# A minibinder for ribonuclease H

The target is ribonuclease H.

Target sequence: MESSPQVNLYIETTVHGPRQQGGRWMYLLEFVTRRGDPVTLWKVGDWEAEKENVLIMQALSTALDRLRLPCVINAHAGSSQIRSTIENGWLEEWQERGWKTAKGQDIKHKDLWQEIVLKMAPHLVFMRAGGHSYQLWMQEKLKKMVETPQETR

Starting binder sequence: MTPEEKLKEIFKKYAKNLPQFILKNIKNVDADYIEELIEDLQIFYGIDEDFIKELEELKKELE

All structures here, and all judgments of whether a change strengthens, weakens or preserves binding, are computed rather than measured.

## The third helix and the loop beyond it

Round 1 applies A15I+D40G to the starting binder, the first reference. Loop residue A15 has no steady contact, while D40, in helix 3, lies against target F31, T33 and R34, forming a salt bridge and a hydrogen bond with R34. The predicted verdict is destabilizing for binding. I15 finds no partner, G40 only grazes the target, and the salt bridges from binder E36 and E39 also vanish. Losing this charge pairing is the likely cost.

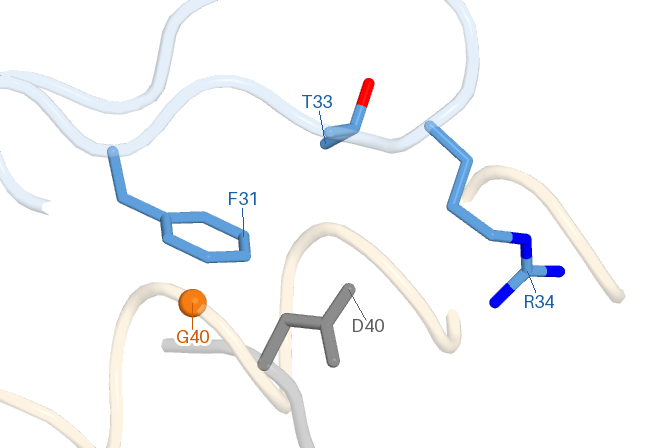
D40G beside target F31, T33 and R34, with the old side chain gray, the new one orange and target residues blue. Each close-up shows one of several predicted models, with close polar atoms joined by dashes; the text counts only contacts that most of the models share.

Round 2 makes N17K+Y45K. The backbone of N17 hydrogen-bonds to target W137; Y45, just past helix 3, pairs its backbone with target R66 and rests on R66, L67 and R68. With both lysines in place, predicted binding is about the same, and the reference stays. Both keep the old contacts, suggesting that backbone bonds matter more here than side-chain identity.

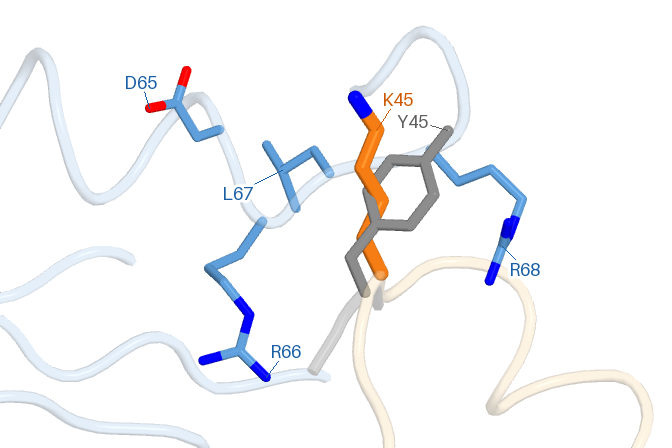
Y45K beside target D65, R66, L67 and R68.

Round 3 makes F11V+Y33E+F44H. Binder F11 and Y33 touch target D37, Y33 also meets R35, and F44 sits among target L29, F31, V39, L41 and L67. Next to the reference, this variant is predicted to bind far worse. No reliable pose emerges. Polar histidine may suit that oily pocket poorly, and E33 may repel target D37, but the effects cannot be separated.

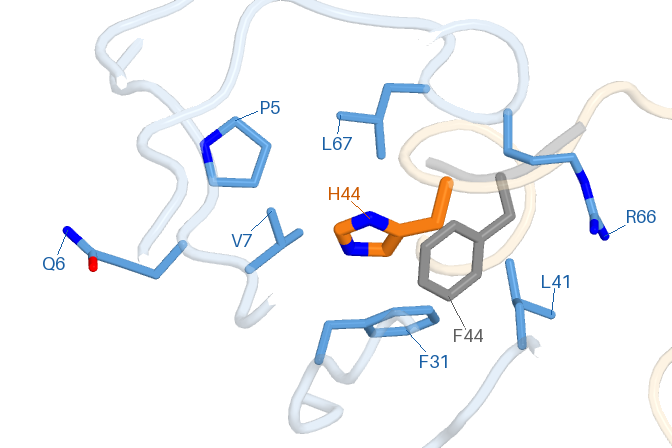
F44H with target P5, Q6, V7, F31, L41, R66 and L67.

Round 4 makes E36W+Y45W. In helix 3, E36 touches target R34 and forms a salt bridge with R35, while Y45 covers target R66 to R68. The pair is computed to be strongly destabilizing for binding. W36 lies against both R34 and R35 without the salt bridge, and W45 loses target L67. The bulky rings may fit these polar surfaces poorly.

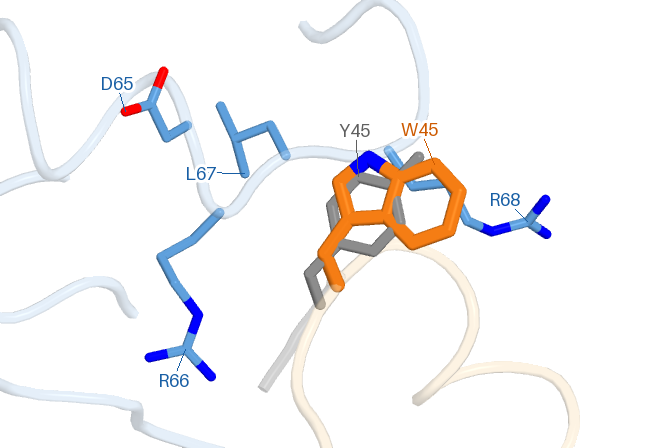
Y45W beside target D65, R66, L67 and R68.

## The first loop and the target's strand

Round 5 makes K16Q+I22N. Loop residue K16 only brushes target W42 and W137, and I22, in helix 2, leans on target P38. With these changes, modelled binding is stronger, and the variant becomes the reference. Q16 hydrogen-bonds to the backbone of target T40, while N22 has no steady contact. An amide suits an exposed strand backbone, so the new bond plausibly outweighs the lost packing.

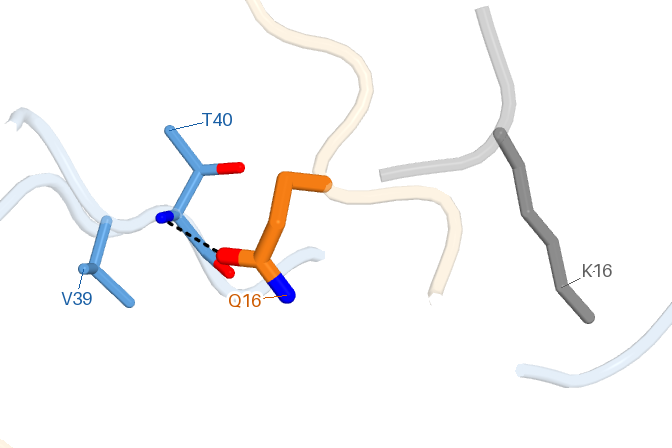
K16Q near target V39 and T40, with the old binder laid onto the new pose.

Round 6 makes L18F+Y33M. L18 rests on target T40, and Y33 lies against target R35 while hydrogen-bonding to D37. Compared with the reference, the variant is expected to bind far worse. F18 has no steady contact, and M33 keeps R35 but lacks a hydroxyl for D37. Binder P19 also leaves target Y134, so the loop may be less well seated.

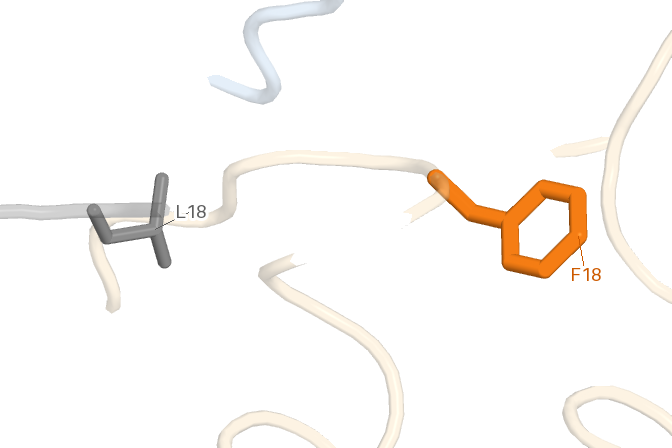
L18F, with the old binder laid onto the new pose and no target residue close enough to draw.

Round 7 makes N17Y+L37H. N17 now scarcely reaches target W137, and L37, in helix 3, touches target T33. The prediction is a large stabilization of binding, making this the new reference. The pose shifts: Y17 packs against target L41 and bonds through its backbone to T40, and H37 meets target V39. The backbones of binder A15 and Q16 bond to target W42, and P19 settles against its ring. A loop better aligned with the strand probably explains the gain, though neither change is tested alone.

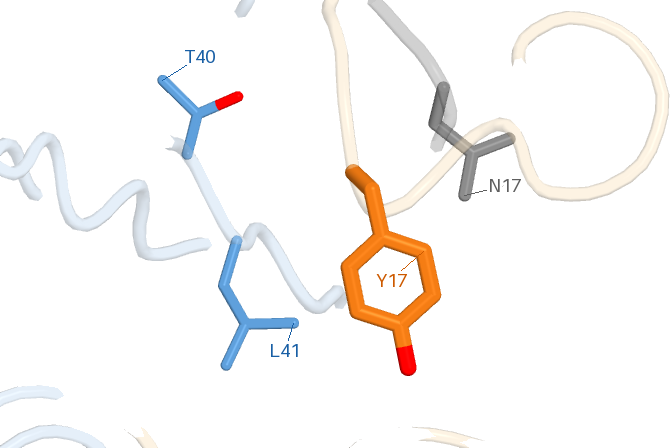
N17Y beside target T40 and L41, with the old binder laid onto the new pose.

## The hydrophobic pocket and its rim

Round 8 makes Q16V+D40Y+L41Y. Q16 touches target W42 and pairs backbones with it, D40 lies on target F31, T33 and V39, and binder L41 also contacts V39. With all three in place, predicted binding is far weaker. The complex has no dependable pose. Two large rings may crowd helix 3 against the target's sheet, but no contacts are available to confirm this.

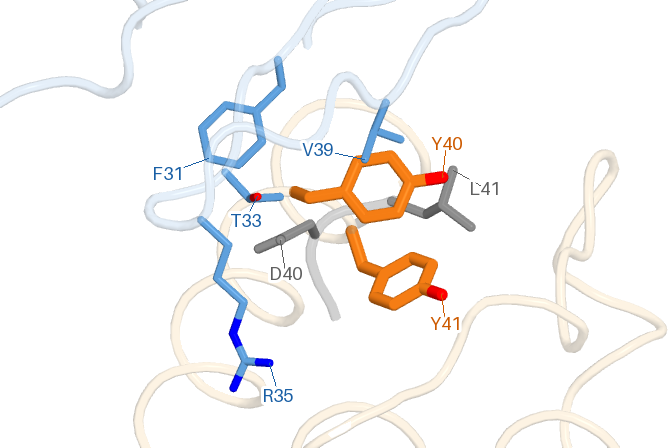
D40Y+L41Y with target F31, T33, R35 and V39.

Round 9 makes N22F+F44L. N22 barely reaches target Y134, whereas F44 contacts target L29, V39, T40, L41 and L67. Against the reference, the variant is modelled to bind far worse. F22 gains packing on target P38 and Y134, but L44 retains only L41 from the pocket. Leucine is hydrophobic yet apparently too small to replace the ring.

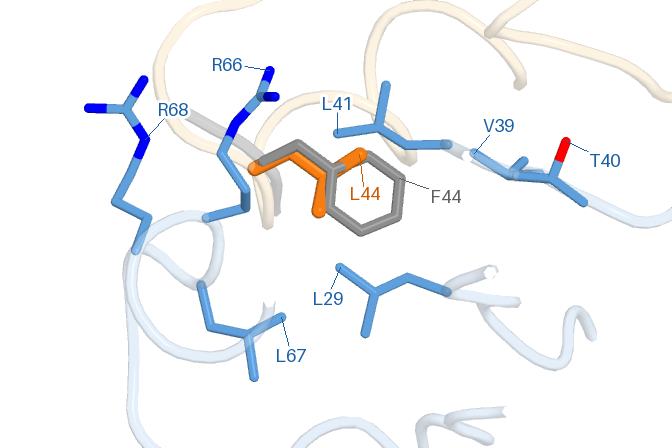
F44L with target L29, V39, T40, L41, R66, L67 and R68.

Round 10 makes A15P+E36L. The backbone of A15 bonds to target W42, and E36 packs against target R35 in a salt bridge. The computed verdict is neutral for binding, so the reference is kept. P15 preserves the backbone bond, and L36 still touches R35. The salt bridge seems dispensable in this pose, perhaps because water competes for it.

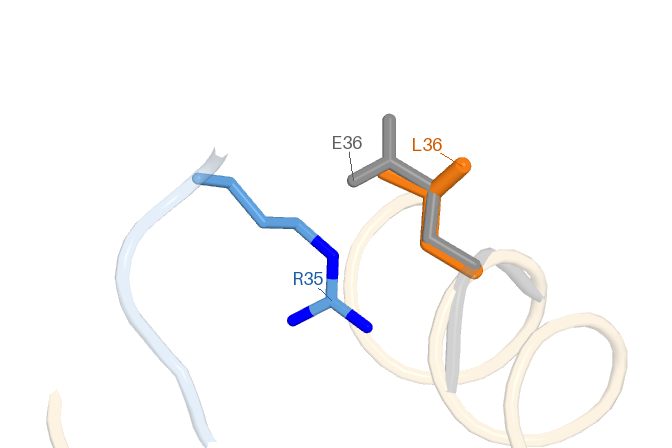
E36L beside target R35.

Round 11 makes P19A+N22G+F44Y. P19 nestles among target L28, W42, Y134 and W137, N22 grazes Y134, and F44 fills its pocket. With these changes, binding is predicted to be weaker. Y44 keeps most of the pocket and bonds to the backbone of target F31, while G22 makes little contact. A19 moves toward target P38, and the loop's bonds to W42 disappear. That slippage may be the main cost, leaving tyrosine's own effect uncertain.

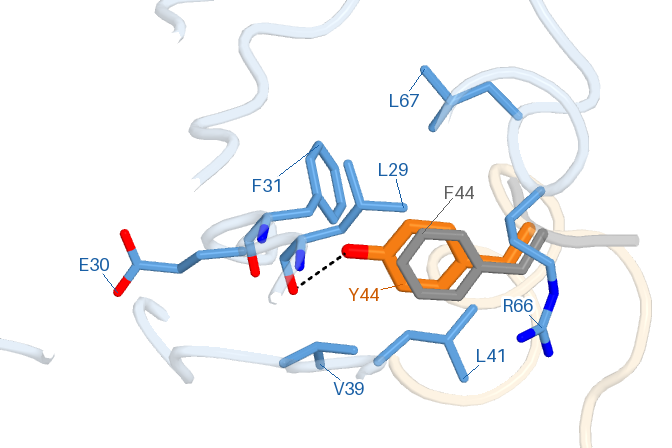
F44Y with target L29, E30, F31, V39, L41, R66 and L67.

Round 12 makes Y17S+Y45E. Y17 covers target L41 and bonds through its backbone to T40, while Y45 lies along target R66 to R68. Beside the reference, this variant is predicted to bind far worse. Both new residues keep their backbone bonds, but S17 loses target L41, E45 loses L67, and the loop comes away from W42. The ring at position 17 may be what holds the loop in register.

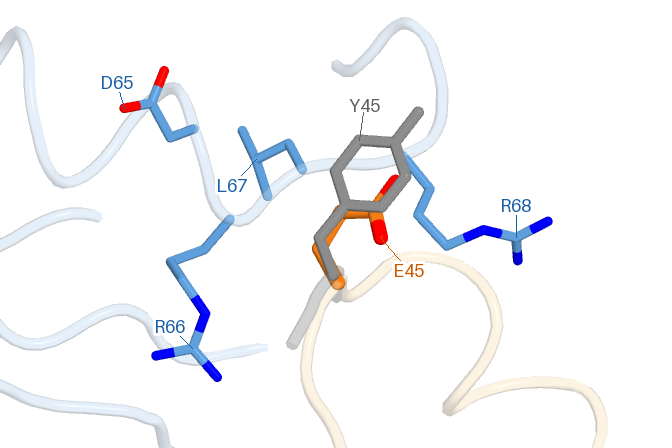
Y45E beside target D65, R66, L67 and R68.

Round 13 makes L18T+F44N. L18 only skims target T40 and W42, while F44 occupies the pocket between target L29, V39, L41 and L67. The pair is judged strongly destabilizing for predicted binding. T18 remains marginal, N44 touches only target F31, and binder I43 loses target C71. A small polar amide probably leaves the pocket unfilled.

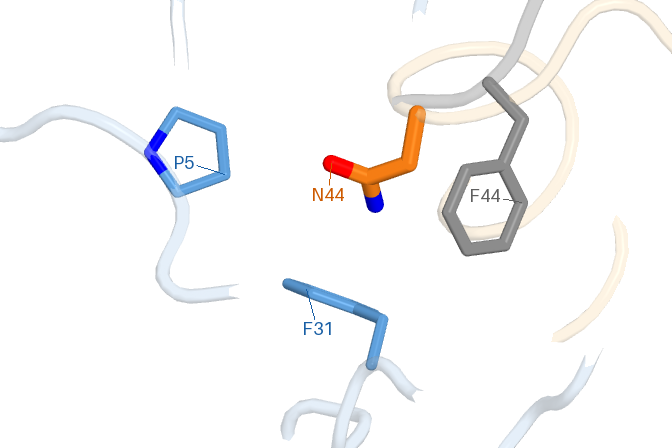
F44N near target P5 and F31, with the old binder laid onto the new pose.

## The aromatic patch and the flanking loops

Round 14 makes P19R+Q20F. P19 sits among target L28, W42, Y134 and W137, and Q20, in helix 2, touches and hydrogen-bonds to W137. With both changes, computed binding is weaker. F20 spreads over target T40, Y134 and W137, but R19 loses L28 and Y134, and the loop's backbone bonds to W42 break. The patch seems to prefer a compact residue at position 19.

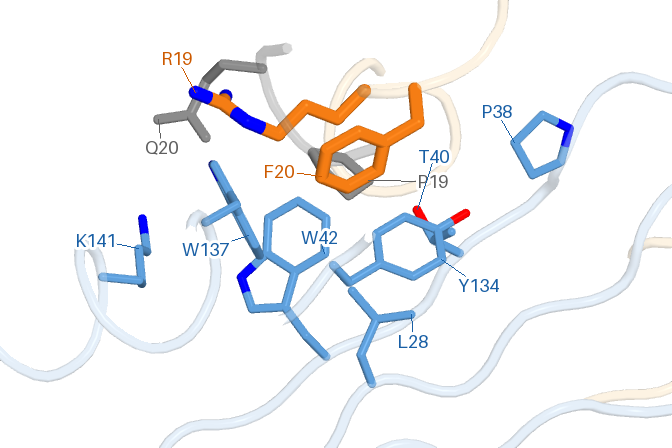
P19R+Q20F with target L28, P38, T40, W42, Y134, W137 and K141.

Round 15 makes L18Q+F21K+Y45D. L18 has little contact, F21 rests on target Y134 and W137, and Y45 lies along target R66 to R68. Next to the reference, the variant is predicted to bind better, and it takes over as the reference. Q18 bonds to the backbone of target P38 and, through its own backbone, to T40. K21 keeps the aromatic packing and adds a bond to the backbone of target S133. D45 loses target L67 but stays bonded to R66. The added hydrogen bonds may drive the gain; acidity near the arginines could help, although glutamate did not rescue round 12.

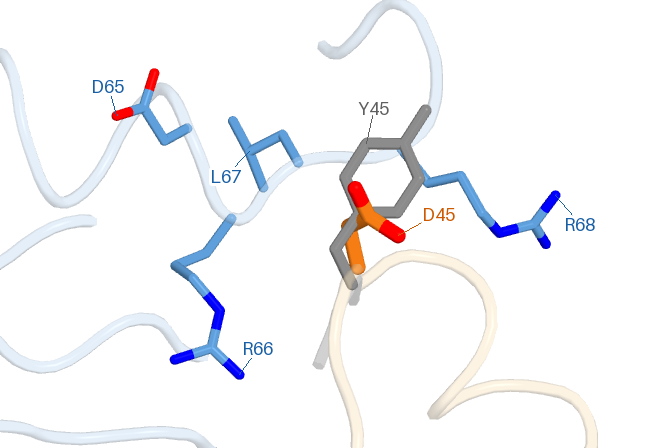
Y45D beside target D65, R66, L67 and R68.

Round 16 makes P19V+N28Q. P19 contacts target L28, T40, W42, Y134 and W137, while loop residue N28 just brushes target R35. The change is modelled as neutral for binding, and the reference stands. V19 keeps L28, Y134 and W137, and Q28 has no steady partner. Valine is apparently close enough to proline in size and oiliness to serve.

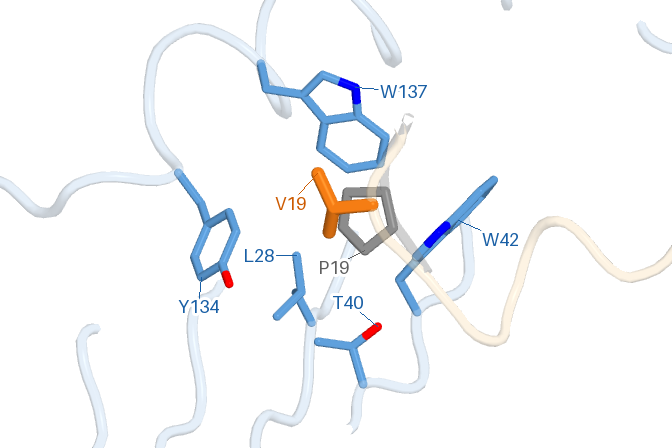
P19V with target L28, T40, W42, Y134 and W137.

Round 17 makes Q16T+Y17R. Q16 pairs backbones with target W42, and Y17 holds target T40 and L41. With this pair in place, expected binding is far weaker. T16 finds hydrogen bonds to target T40 and W42 and touches W137, but R17 has no steady contact, and binder A15 and Q18 lose backbone bonds. Removing the tyrosine again seems to unseat the loop.

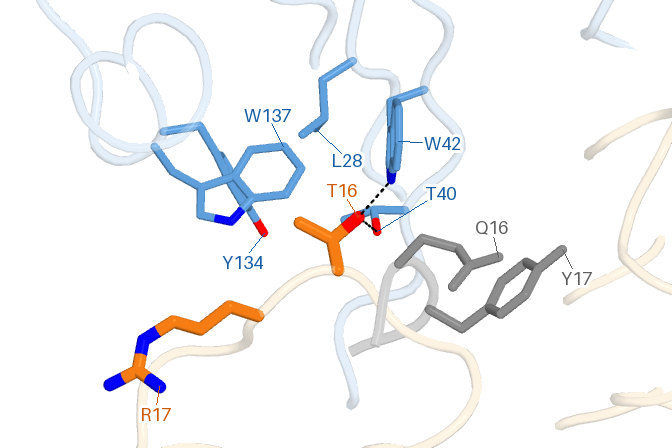
Q16T+Y17R with target L28, T40, W42, Y134 and W137, the old binder laid onto the new pose.

Round 18 makes Y17D+I43A. Y17 lies on target L41, and I43, ending helix 3, packs against target P5 and F31 while pairing backbones with R68. Relative to the reference, the variant is predicted to bind far worse. D17 gains a salt bridge with target K141 and a backbone bond to W42, yet binder A15 and Q16 lose their bonds to W42, and A43 loses F31. The new charge pair apparently cannot repay the lost packing and register.

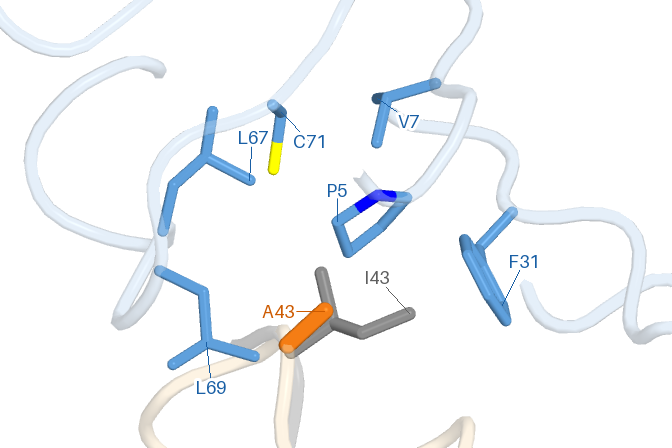
I43A with target P5, V7, F31, L67, L69 and C71.

## What the target asks of a binder

The best design comes from round 15 and carries K16Q+N17Y+L18Q+F21K+N22I reversed to give asparagine at 22, that is I22N, together with L37H+Y45D. It is predicted to bind far better than the start, with a confidently modelled interface.

Final binder sequence: MTPEEKLKEIFKKYAQYQPQKNLKNIKNVDADYIEEHIEDLQIFDGIDEDFIKELEELKKELE

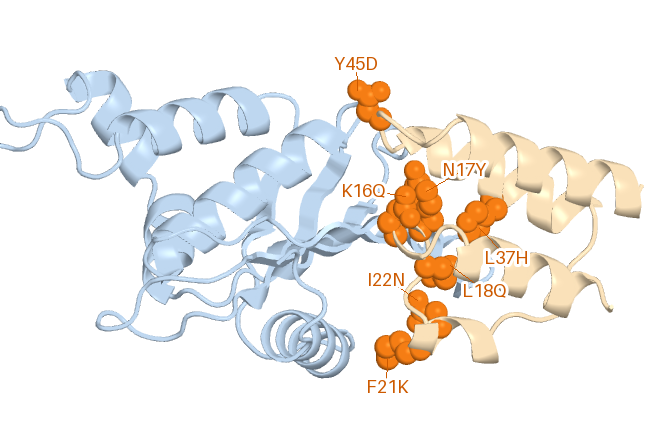
The whole final complex, with the target pale blue, the binder pale orange and side chains that differ from the start as orange spheres.

The predictions favor two anchoring regions, though changes always came in groups, so individual preferences are inferred. In the first, binder residues 15 to 18 hydrogen-bond along target P38 to W42, with tyrosine at 17 covering target L41 and glutamine at 18 reaching the target backbone. Position 19 suits a compact hydrophobic residue, proline or valine, against target L28, Y134 and W137. Lysine at 21 can both lie on those rings and bond to target S133.

In the second, phenylalanine at 44 fills the pocket of target L29, V39, L41 and L67. Isoleucine at 43 covers target P5 and F31, H37, D40 and L41 of the binder meet target V39, and the nearby binder backbone bonds to target R66 and R68. Binder positions 15, 36 and 45 tolerate some variation.

The predictions argue against small or polar residues at 44, small or charged ones at 17, alanine or arginine at 19, and added bulky rings along helix 3. Above all, they disfavor new contacts that come at the price of the pocket's packing or the loop's alignment with the strand.